Mutations in an antibody Fv modelled against an acyl carrier protein

The starting design is an antibody Fv set against a largely helical surface of the acyl carrier protein from Aquibium sp. ELW1220. All structures and binding effects described here are computed, and none is measured.

Target sequence: MGIPADQARAIVVAAIHDVTGLPPLRIAPDRKLVEDLGLDPLDFLRVVQLVEEHADIRLDDTTVAGVVTVDDLARLLLSP

Starting design: VH: EVQLQQSGPELVKPGASVKISCKTSGYTYTDYLDYWVKQSLGKSLEWIGGNLSNNGYTTYKQFFKGKATLTVDKSSSTAYMELRSLTSEDSAVYYCARLVKEGKRLLSFWGQGTSVTVSS VL: DIVMTQSQKFMSTSVGDRVSVTCKSSQNVNGHLAWYQQKPGQSPKALIYSASNRASGVPDHFTGSGSGTDFTLTISNVQSADLAEYFCQQNYNIRFTFGGGTKLEIK

Predicted structure:
């Protein structure tokens, strides 16, 4: 059900890169999606959709709404 | 000029379902989020959920899961919201609104609203 | 969810007056605050984005201000066409939330 931590981060970084064009080196785990990376709501939903697609899971809408940082999103993939 | 045209008013009995349409006319954006909003008498505007235009990916406010179903027909540029198991508490005006990429985080395009009245 | 509070549900004013509509958020929204105008029988229309920037085509007698958790929409030289309900809205996160609205009435 869950995936390894390094794979989880890679999926999230790739999704953010795909949506924003930001180089992966600027997509650090502690970066805030809105304040630091500039995601608007459309960008955010695209990132979530891509993460779900690549990880073959469905993320809970309420939990997703609480995501602030890159690492917050990656941690949602670490289940069980 | 982008216009969002919603289906007409609905007067229905408790327990029924309605399906509201929201059709884009004029210029069609390929990348947008259709955002659905409820406005009840005595309450503010309340978001229901949203669709991504390109693939129909949906997100819902938890309260509206099971009440609302959002779909998109890309061939007709029409978004739909189905409301089921209606009660008097569902009587409201329902809006579709649209967030486009680079739209300053604003809901810049609004449909005219669809009044739903649930009465016995 | 982030709660948006507009403490005044109704405000009465006269043509030519200056009126201020207030909005408070339950947490810092980092300036991601919009204002919408809804005239009777119409859909909402965007007025202000990012707390202080007027949307395209909005007259300059509408001014947005504030930071942190406290925001104000100021309408100077009120006109009869400004008779409407005004809503603040945070767009900091995808779960947009609206204030309860303030109805502006002309005496």
């Amino acid at each position: 059900m869950g995936i390894p931590a390094d794979q989880a981060r890679a999926i999230v970084v790739a999704a953010i890169h795909d949506v924003t064009g930001l180089p992966p080196l600027r997509i650090a785990p502690d970066r805030k999606l809105v304040e630091d990376l500039g995601l608007d709501p459309l960008d955010f939903l695209r990132v979530v959709q891509l993460v779900e697609e690549h990880a073959d899971i469905r993320l809970d809408d309420t939990t997703v709404a609480g995501v602030v940082t890159v690492d917050d999103l990656a941690r949602l993939l670490l289940s069980p | 000029e982008v216009q969002l045209q919603q289906s007409g008013p609905e007067l229905v009995k408790p327990g029924a379902s309605v399906k509201i349409s929201c059709k884009t006319s004029g210029y069609t954006y390929t990348d947008y989020l259709d955002y659905w909003v409820k406005q009840s008498l005595g309450k503010s505007l309340e978001w229901i959920g949203g669709n991504l235009s390109n693939n129909g990916y949906t997100t819902y406010k938890q309260f509206f899961k099971g009440k609302a179903t959002l779909t998109v027909d890309k061939s007709s540029s029409t978004a739909y919201m189905e409301l089921r198991s209606l009660t008097s508490e569902d009587s409201a005006v329902y809006y579709c609104a649209r967030l486009v990429k680079e739209g300053k985080r604003l809901l810049s395009f609004w449909g005219q609203g669809t009044s739903v009245t649930v009465s016995s | 969810d982030i709660v948006m509070t507009q403490s005044q549900k109704f405000m009465s004013t006269s043509v030519g007056d200056r009126v201020s509509v207030t909005c408070k958020s339950s947490q810092n929204v980092n300036g991601h605050l919009a204002w919408y105008q809804q005239k009777p029988g119409q859909s909402p229309k965007a007025l202000i984005y990012s707390a202080s920037n007027r949307a395209s085509g909005v007259p300059d007698h509408f001014t947005g201000s504030g930071s942190g958790t406290d925001f104000t929409l100021t309408i100077s030289n009120v006109q009869s066409a400004d008779l409407a309900e005004y809503f603040c809205q945070q767009n900091y996160n995808i779960r947009f939330t609206f204030g309860g609205g303030t109805k502006l009435e002309i005496k």

Numbering is sequential along each chain. Binder residues carry H: (heavy) or L: (light), and target residues have no prefix. Initially, H:Leu99, H:Arg105, L:Ile94 and L:Phe96 surround Pro41, while H:Leu33, H:Leu52, H:Tyr57 and H:Thr59 gather around Leu45. H:Lys101 forms salt bridges with Asp40 and Asp43. Each mutant is made from and compared with the best design so far, called the reference.

H:Leu99Ile/L:Phe96Arg changes two residues that rest on Pro41, in CDR-H3 and CDR-L3. With this pair, the modelled complex seems far more loosely bound. No reliable pose emerges. A charge in a nonpolar contact may be costly, but neither mutation is isolated.

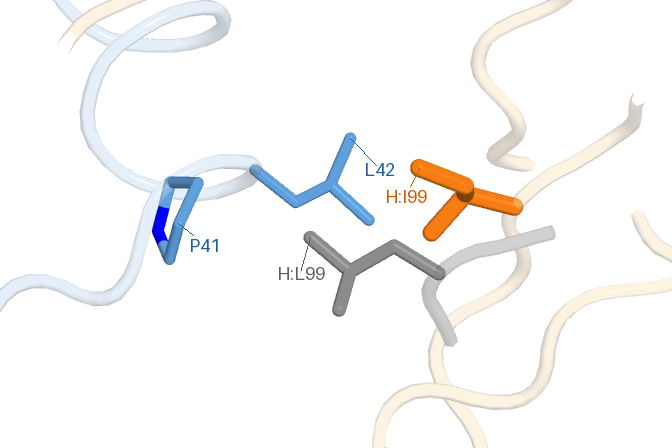
H:Leu99Ile near Pro41 and Leu42, with the old side chain gray, the new one orange and target residues blue. Here and below, any dashes link polar atoms that lie close in one sampled model; the text follows the consensus of the predictions, so the two can differ.

L:His32Phe replaces a CDR-L1 histidine that grazes Val34. Predicted binding rises, and the mutant becomes the reference. The phenylalanine packs against Val34, and H:Leu33 gains contact with Leu42. A nonpolar ring probably suits the valine better.

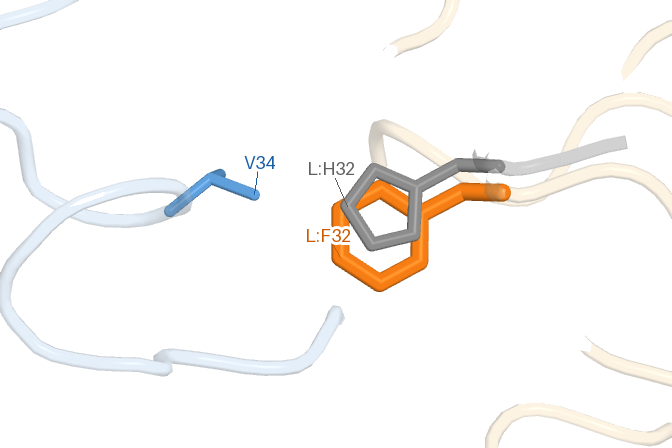
L:His32Phe beside Val34.

H:Tyr57His/L:Asn91Asp alters a CDR-H2 tyrosine that lies against Leu45, Gln49 and Glu52, hydrogen-bonding to the last, and a CDR-L3 asparagine that brushes Pro41. The pair is predicted to weaken binding greatly. The binder cannot be placed with confidence. Lost tyrosine packing or a new carboxylate near the acidic target could be responsible.

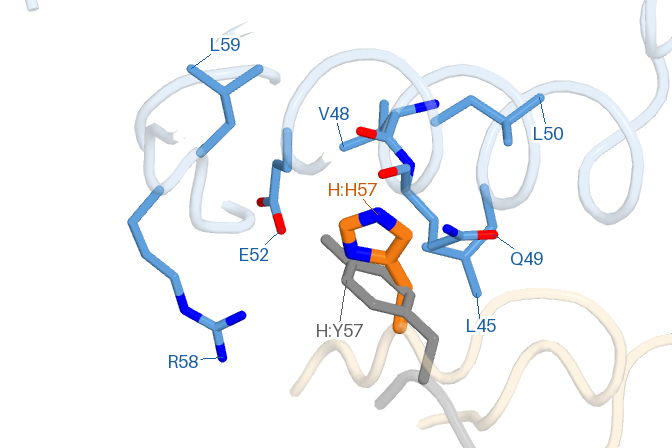
H:Tyr57His laid onto the earlier pose, with target residues including Leu45, Gln49 and Glu52.

H:Asp31Gly removes a CDR-H1 side chain that initially pairs with Arg46 but only skims Leu42 in the reference. Computation classes the mutant as affinity-reducing. Glycine still skims Leu42, but H:Leu33, H:Gln62 and H:Leu99 lose their packing against Leu42, Thr62 and Pro41, respectively. Added loop flexibility is a plausible cause.

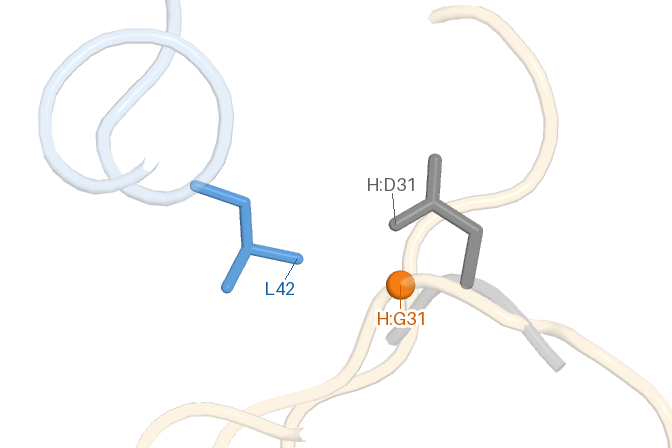
H:Asp31Gly beside Leu42.

H:Thr59Tyr enlarges a CDR-H2 residue resting on Leu45. Its predicted effect on binding is essentially nil, and it is not kept. Tyrosine also rests on Leu45, while contacts elsewhere lapse, including a salt bridge from L:Arg95 to Asp61. The ring apparently offers no net advantage.

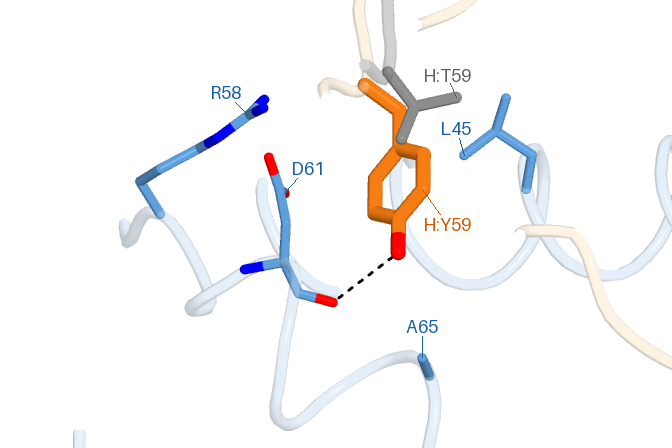
H:Thr59Tyr with Leu45, Arg58, Asp61 and Ala65.

H:Tyr32Phe/L:Asn30Gln changes a CDR-H1 tyrosine grazing Leu42 and a CDR-L1 asparagine hydrogen-bonded to Glu35. With both mutations, the modelled complex seems about as tightly bound, and the reference stands. Phenylalanine still grazes Leu42, and glutamine touches Glu35 without the bond. New heavy-chain hydrogen bonds to Asp61 and Thr62 may compensate.

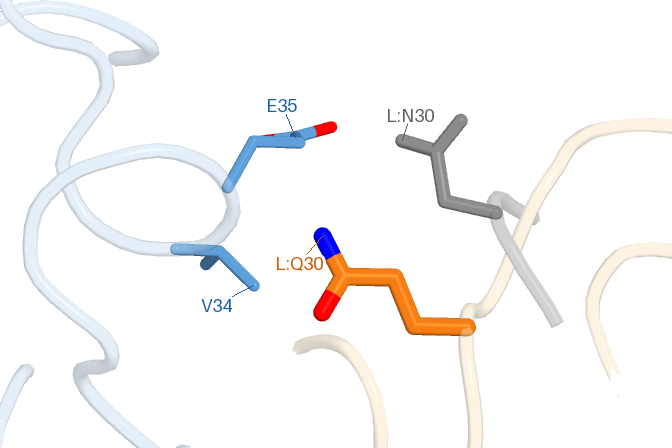
L:Asn30Gln beside Val34 and Glu35.

L:Asn91Val/L:Asn93Arg replaces two CDR-L3 asparagines that scarcely reach Pro41. Predicted binding rises sharply, and both mutations are carried forward. In a shifted pose, valine remains marginal, while arginine lies against Phe44 and Ala65 and hydrogen-bonds to the Val67 backbone. H:Leu106 gains packing against Pro41, and H:Tyr57 loses its Leu45 contact and Glu52 bond. The contacts suggest a role for arginine, although this comparison cannot divide the credit.

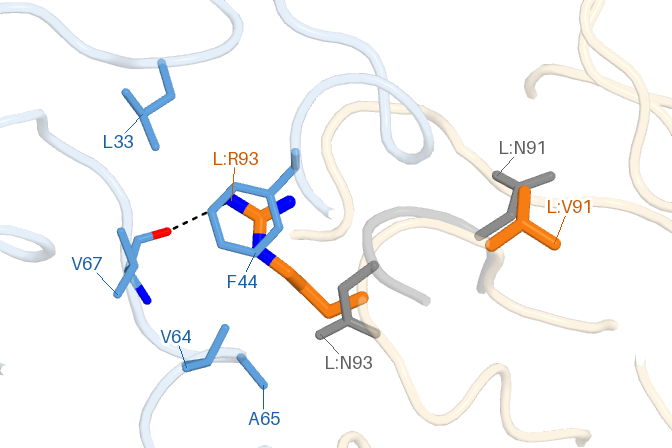
L:Asn91Val/L:Asn93Arg with target residues including Phe44, Ala65 and Val67, the old binder laid onto the new pose.

L:Asn30Pro changes a residue now resting against Val34. The mutation is predicted to leave binding about unchanged and is not kept. Proline preserves the contact, suggesting that this position does not need an amide.

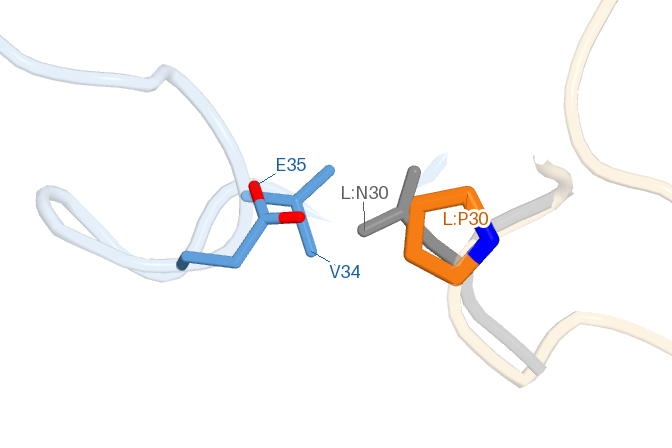
L:Asn30Pro beside Val34 and Glu35.

H:Leu33Tyr enlarges a CDR-H1 leucine in light contact with Leu42 and Leu45. Computation classes the mutant as strongly affinity-reducing. Tyrosine packs against both leucines, but hydrogen bonds from H:Thr59 to Asp61 and from L:Gln27 to the Ala65 backbone disappear. Its bulk may disturb the wider fit.

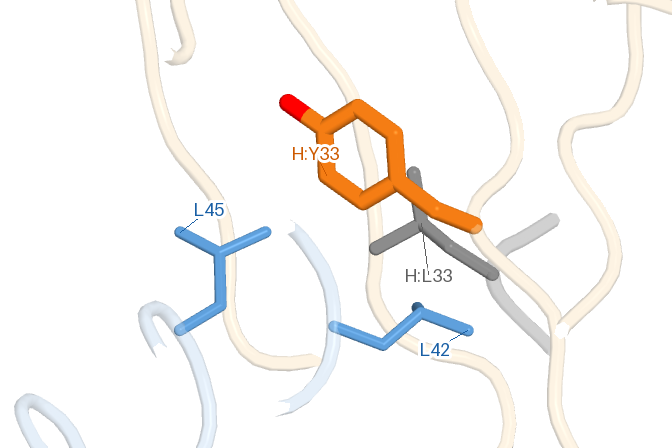
H:Leu33Tyr with Leu42 and Leu45.

H:Asn54Ser shortens a CDR-H2 residue that just reaches Arg46. The variant does essentially nothing to predicted binding, so the reference stands. Serine makes similarly faint contact, and either small polar residue appears acceptable.

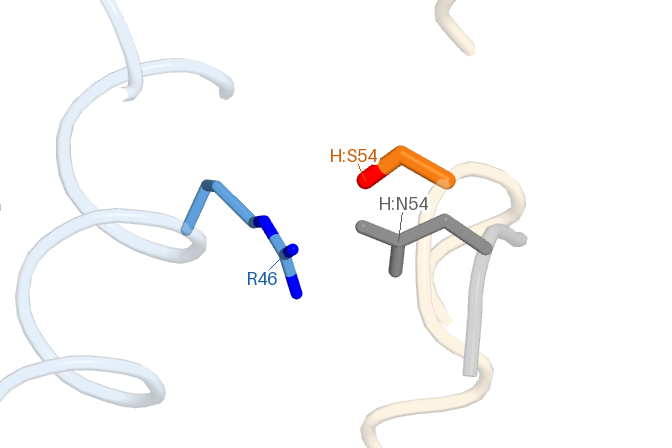
H:Asn54Ser beside Arg46.

H:Leu106Ile moves the branch point of a CDR-H3 side chain seated against Pro41 and Leu42. With this mutation, the modelled complex seems more loosely bound. Isoleucine has no consistent target contact, the pose shifts, and CDR-L1 loses contacts with Val34 and Asp40. Shape therefore seems to matter here as well as hydrophobicity.

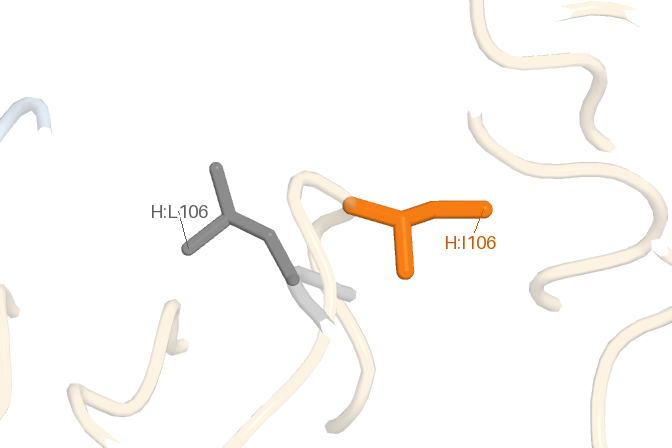
H:Leu106Ile, with the old binder laid onto the new pose.

L:Arg93Ile replaces the arginine that engages Phe44, Ala65 and the Val67 backbone. Predicted binding drops steeply. Isoleucine retains only Ala65, and L:Gln27 loses its hydrogen bond. The likely problem is a shorter side chain with no hydrogen-bond donor.

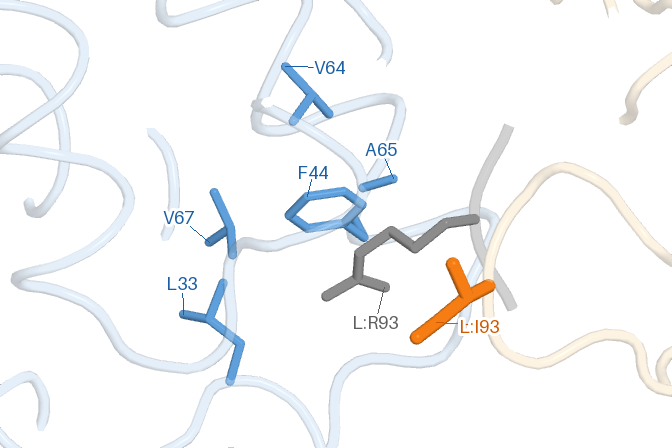
L:Arg93Ile with Leu33, Phe44, Val64, Ala65 and Val67 of the target.

L:Arg93Tyr puts an aromatic ring in place of that same arginine. It is predicted to weaken binding greatly. Tyrosine instead meets Val34 and hydrogen-bonds to Glu35, and the L:Gln27 bond is again lost. These new contacts apparently cannot replace arginine's combination of packing and backbone bonding.

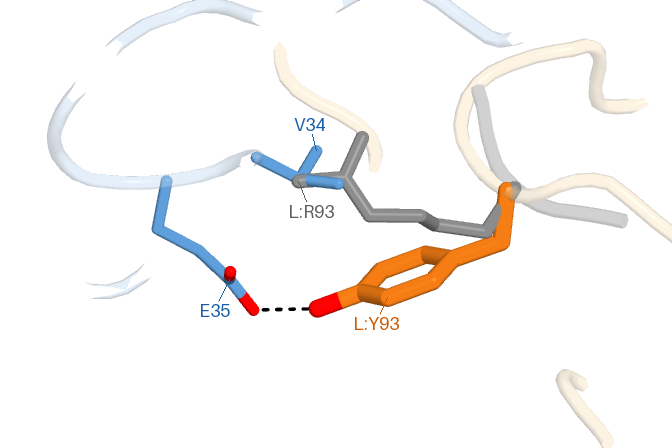
L:Arg93Tyr near Val34 and Glu35, with the old binder laid onto the new pose.

H:Leu99Ser shrinks a leucine that now only brushes Leu42. Computation classes the mutant as strongly affinity-reducing. Serine also brushes Leu42, but CDR-L1 loses contacts with Val34, Asp40 and Ala65. The local contact does not explain the result, and leucine may instead support the binder's own loops.

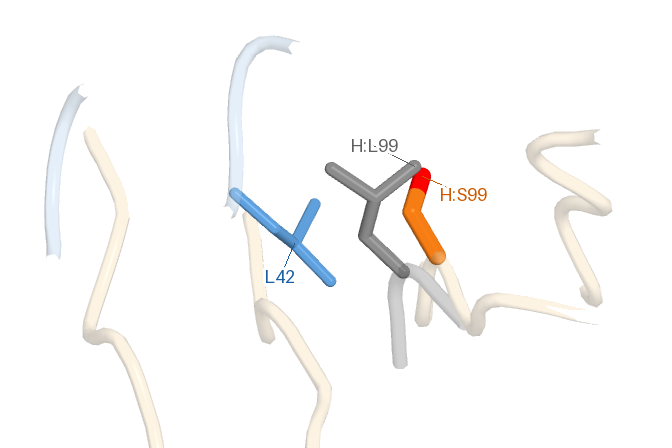
H:Leu99Ser beside Leu42.

H:Tyr57Val trims a tyrosine whose remaining packing partner is Gln49. Its predicted effect is to improve binding, and it becomes the reference. Valine makes no persistent target contact, and H:Thr59 loses its bond to Asp61. The contacts do not explain the gain, although the large ring may have fitted the shifted pose poorly.

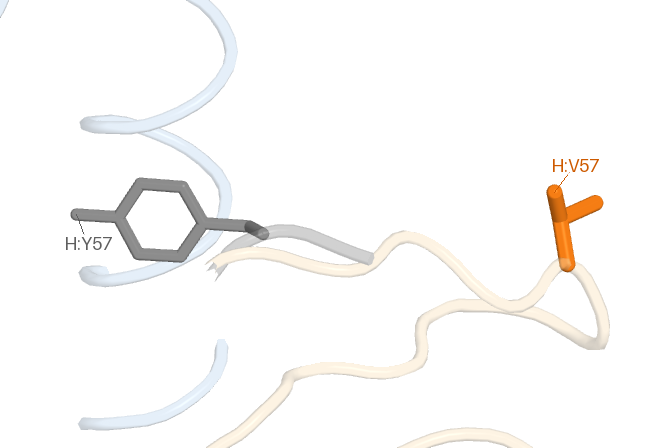
H:Tyr57Val, with the old binder laid onto the new pose.

H:Thr59Ile replaces a threonine now lightly touching Arg46 and Gln49. With this mutation, the modelled complex seems far more loosely bound. Isoleucine meets Asp61 in an altered pose, while H:Leu106 loses Leu42 and L:Phe32 loses Pro41. Since tyrosine is tolerated here in an earlier reference, the rearrangement is a likelier cause than size alone.

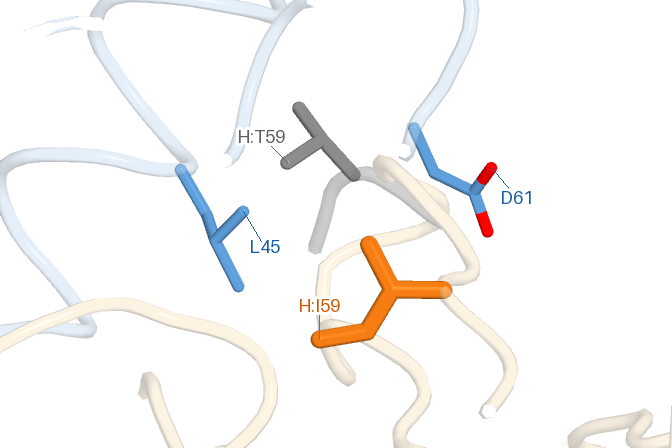
H:Thr59Ile near Leu45 and Asp61, with the old binder laid onto the new pose.

H:Leu99Phe/L:Arg95Asn changes the leucine grazing Leu42 and a CDR-L3 arginine now without a stable target contact. Predicted binding drops sharply. Phenylalanine packs against Pro41 and Leu42, and asparagine finds no regular partner. The pose moves, separating L:Phe32 from Asp40 and Pro41, and L:Arg93 from Phe44. Crowding by the ring is possible, but either mutation could contribute.

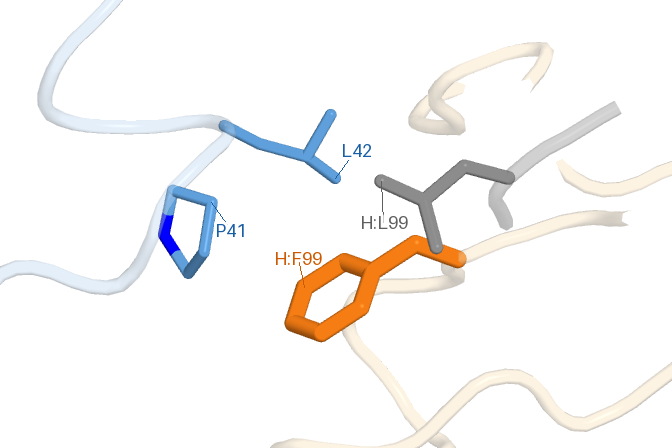
H:Leu99Phe with Pro41 and Leu42.

The best design overall carries H:Tyr57Val/L:His32Phe/L:Asn91Val/L:Asn93Arg. It is predicted to bind far better than the starting design, with a confidently modelled interface.

Final design: VH: EVQLQQSGPELVKPGASVKISCKTSGYTYTDYLDYWVKQSLGKSLEWIGGNLSNNGVTTYKQFFKGKATLTVDKSSSTAYMELRSLTSEDSAVYYCARLVKEGKRLLSFWGQGTSVTVSS VL: DIVMTQSQKFMSTSVGDRVSVTCKSSQNVNGFLAWYQQKPGQSPKALIYSASNRASGVPDHFTGSGSGTDFTLTISNVQSADLAEYFCQQVYRIRFTFGGGTKLEIK

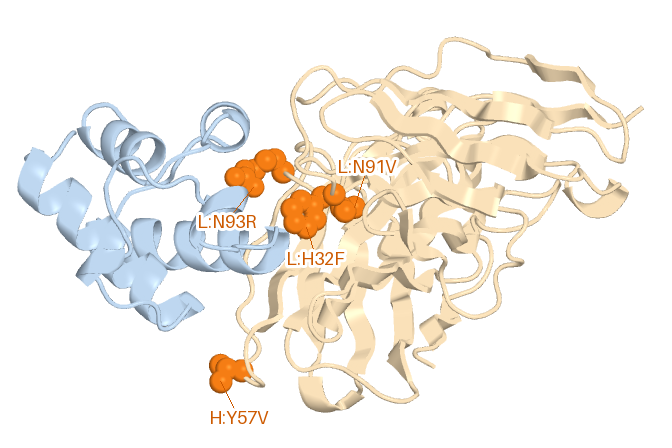
The final complex, with the target pale blue, the binder pale orange and side chains that differ from the start as orange spheres.

The predictions favor a binder that covers the target's nonpolar residues and meets nearby polar groups. L:93 prefers arginine to isoleucine or tyrosine, probably because it both packs against Phe44 and Ala65 and reaches the Val67 backbone. L:32 favors a nonpolar ring against Val34, Asp40 and Pro41, and H:106 favors leucine against Pro41 and Leu42. In the final model, H:Leu52, H:Phe63 and L:Ile94 cover Leu45, H:Lys101 pairs with Asp40 and Asp43, H:Lys61 pairs with Glu52, and L:Gln27 bonds to the Ala65 backbone, although none of these binder positions is varied.

The predictions also favor keeping leucine at H:33 and H:99 despite little direct contact and, in this pose, valine over tyrosine at H:57. L:30 and H:54 tolerate the substitutions tried. Glycine at H:31 and isoleucine at H:59 are disfavored, as is added bulk that gains local packing while the light chain loses its own contacts.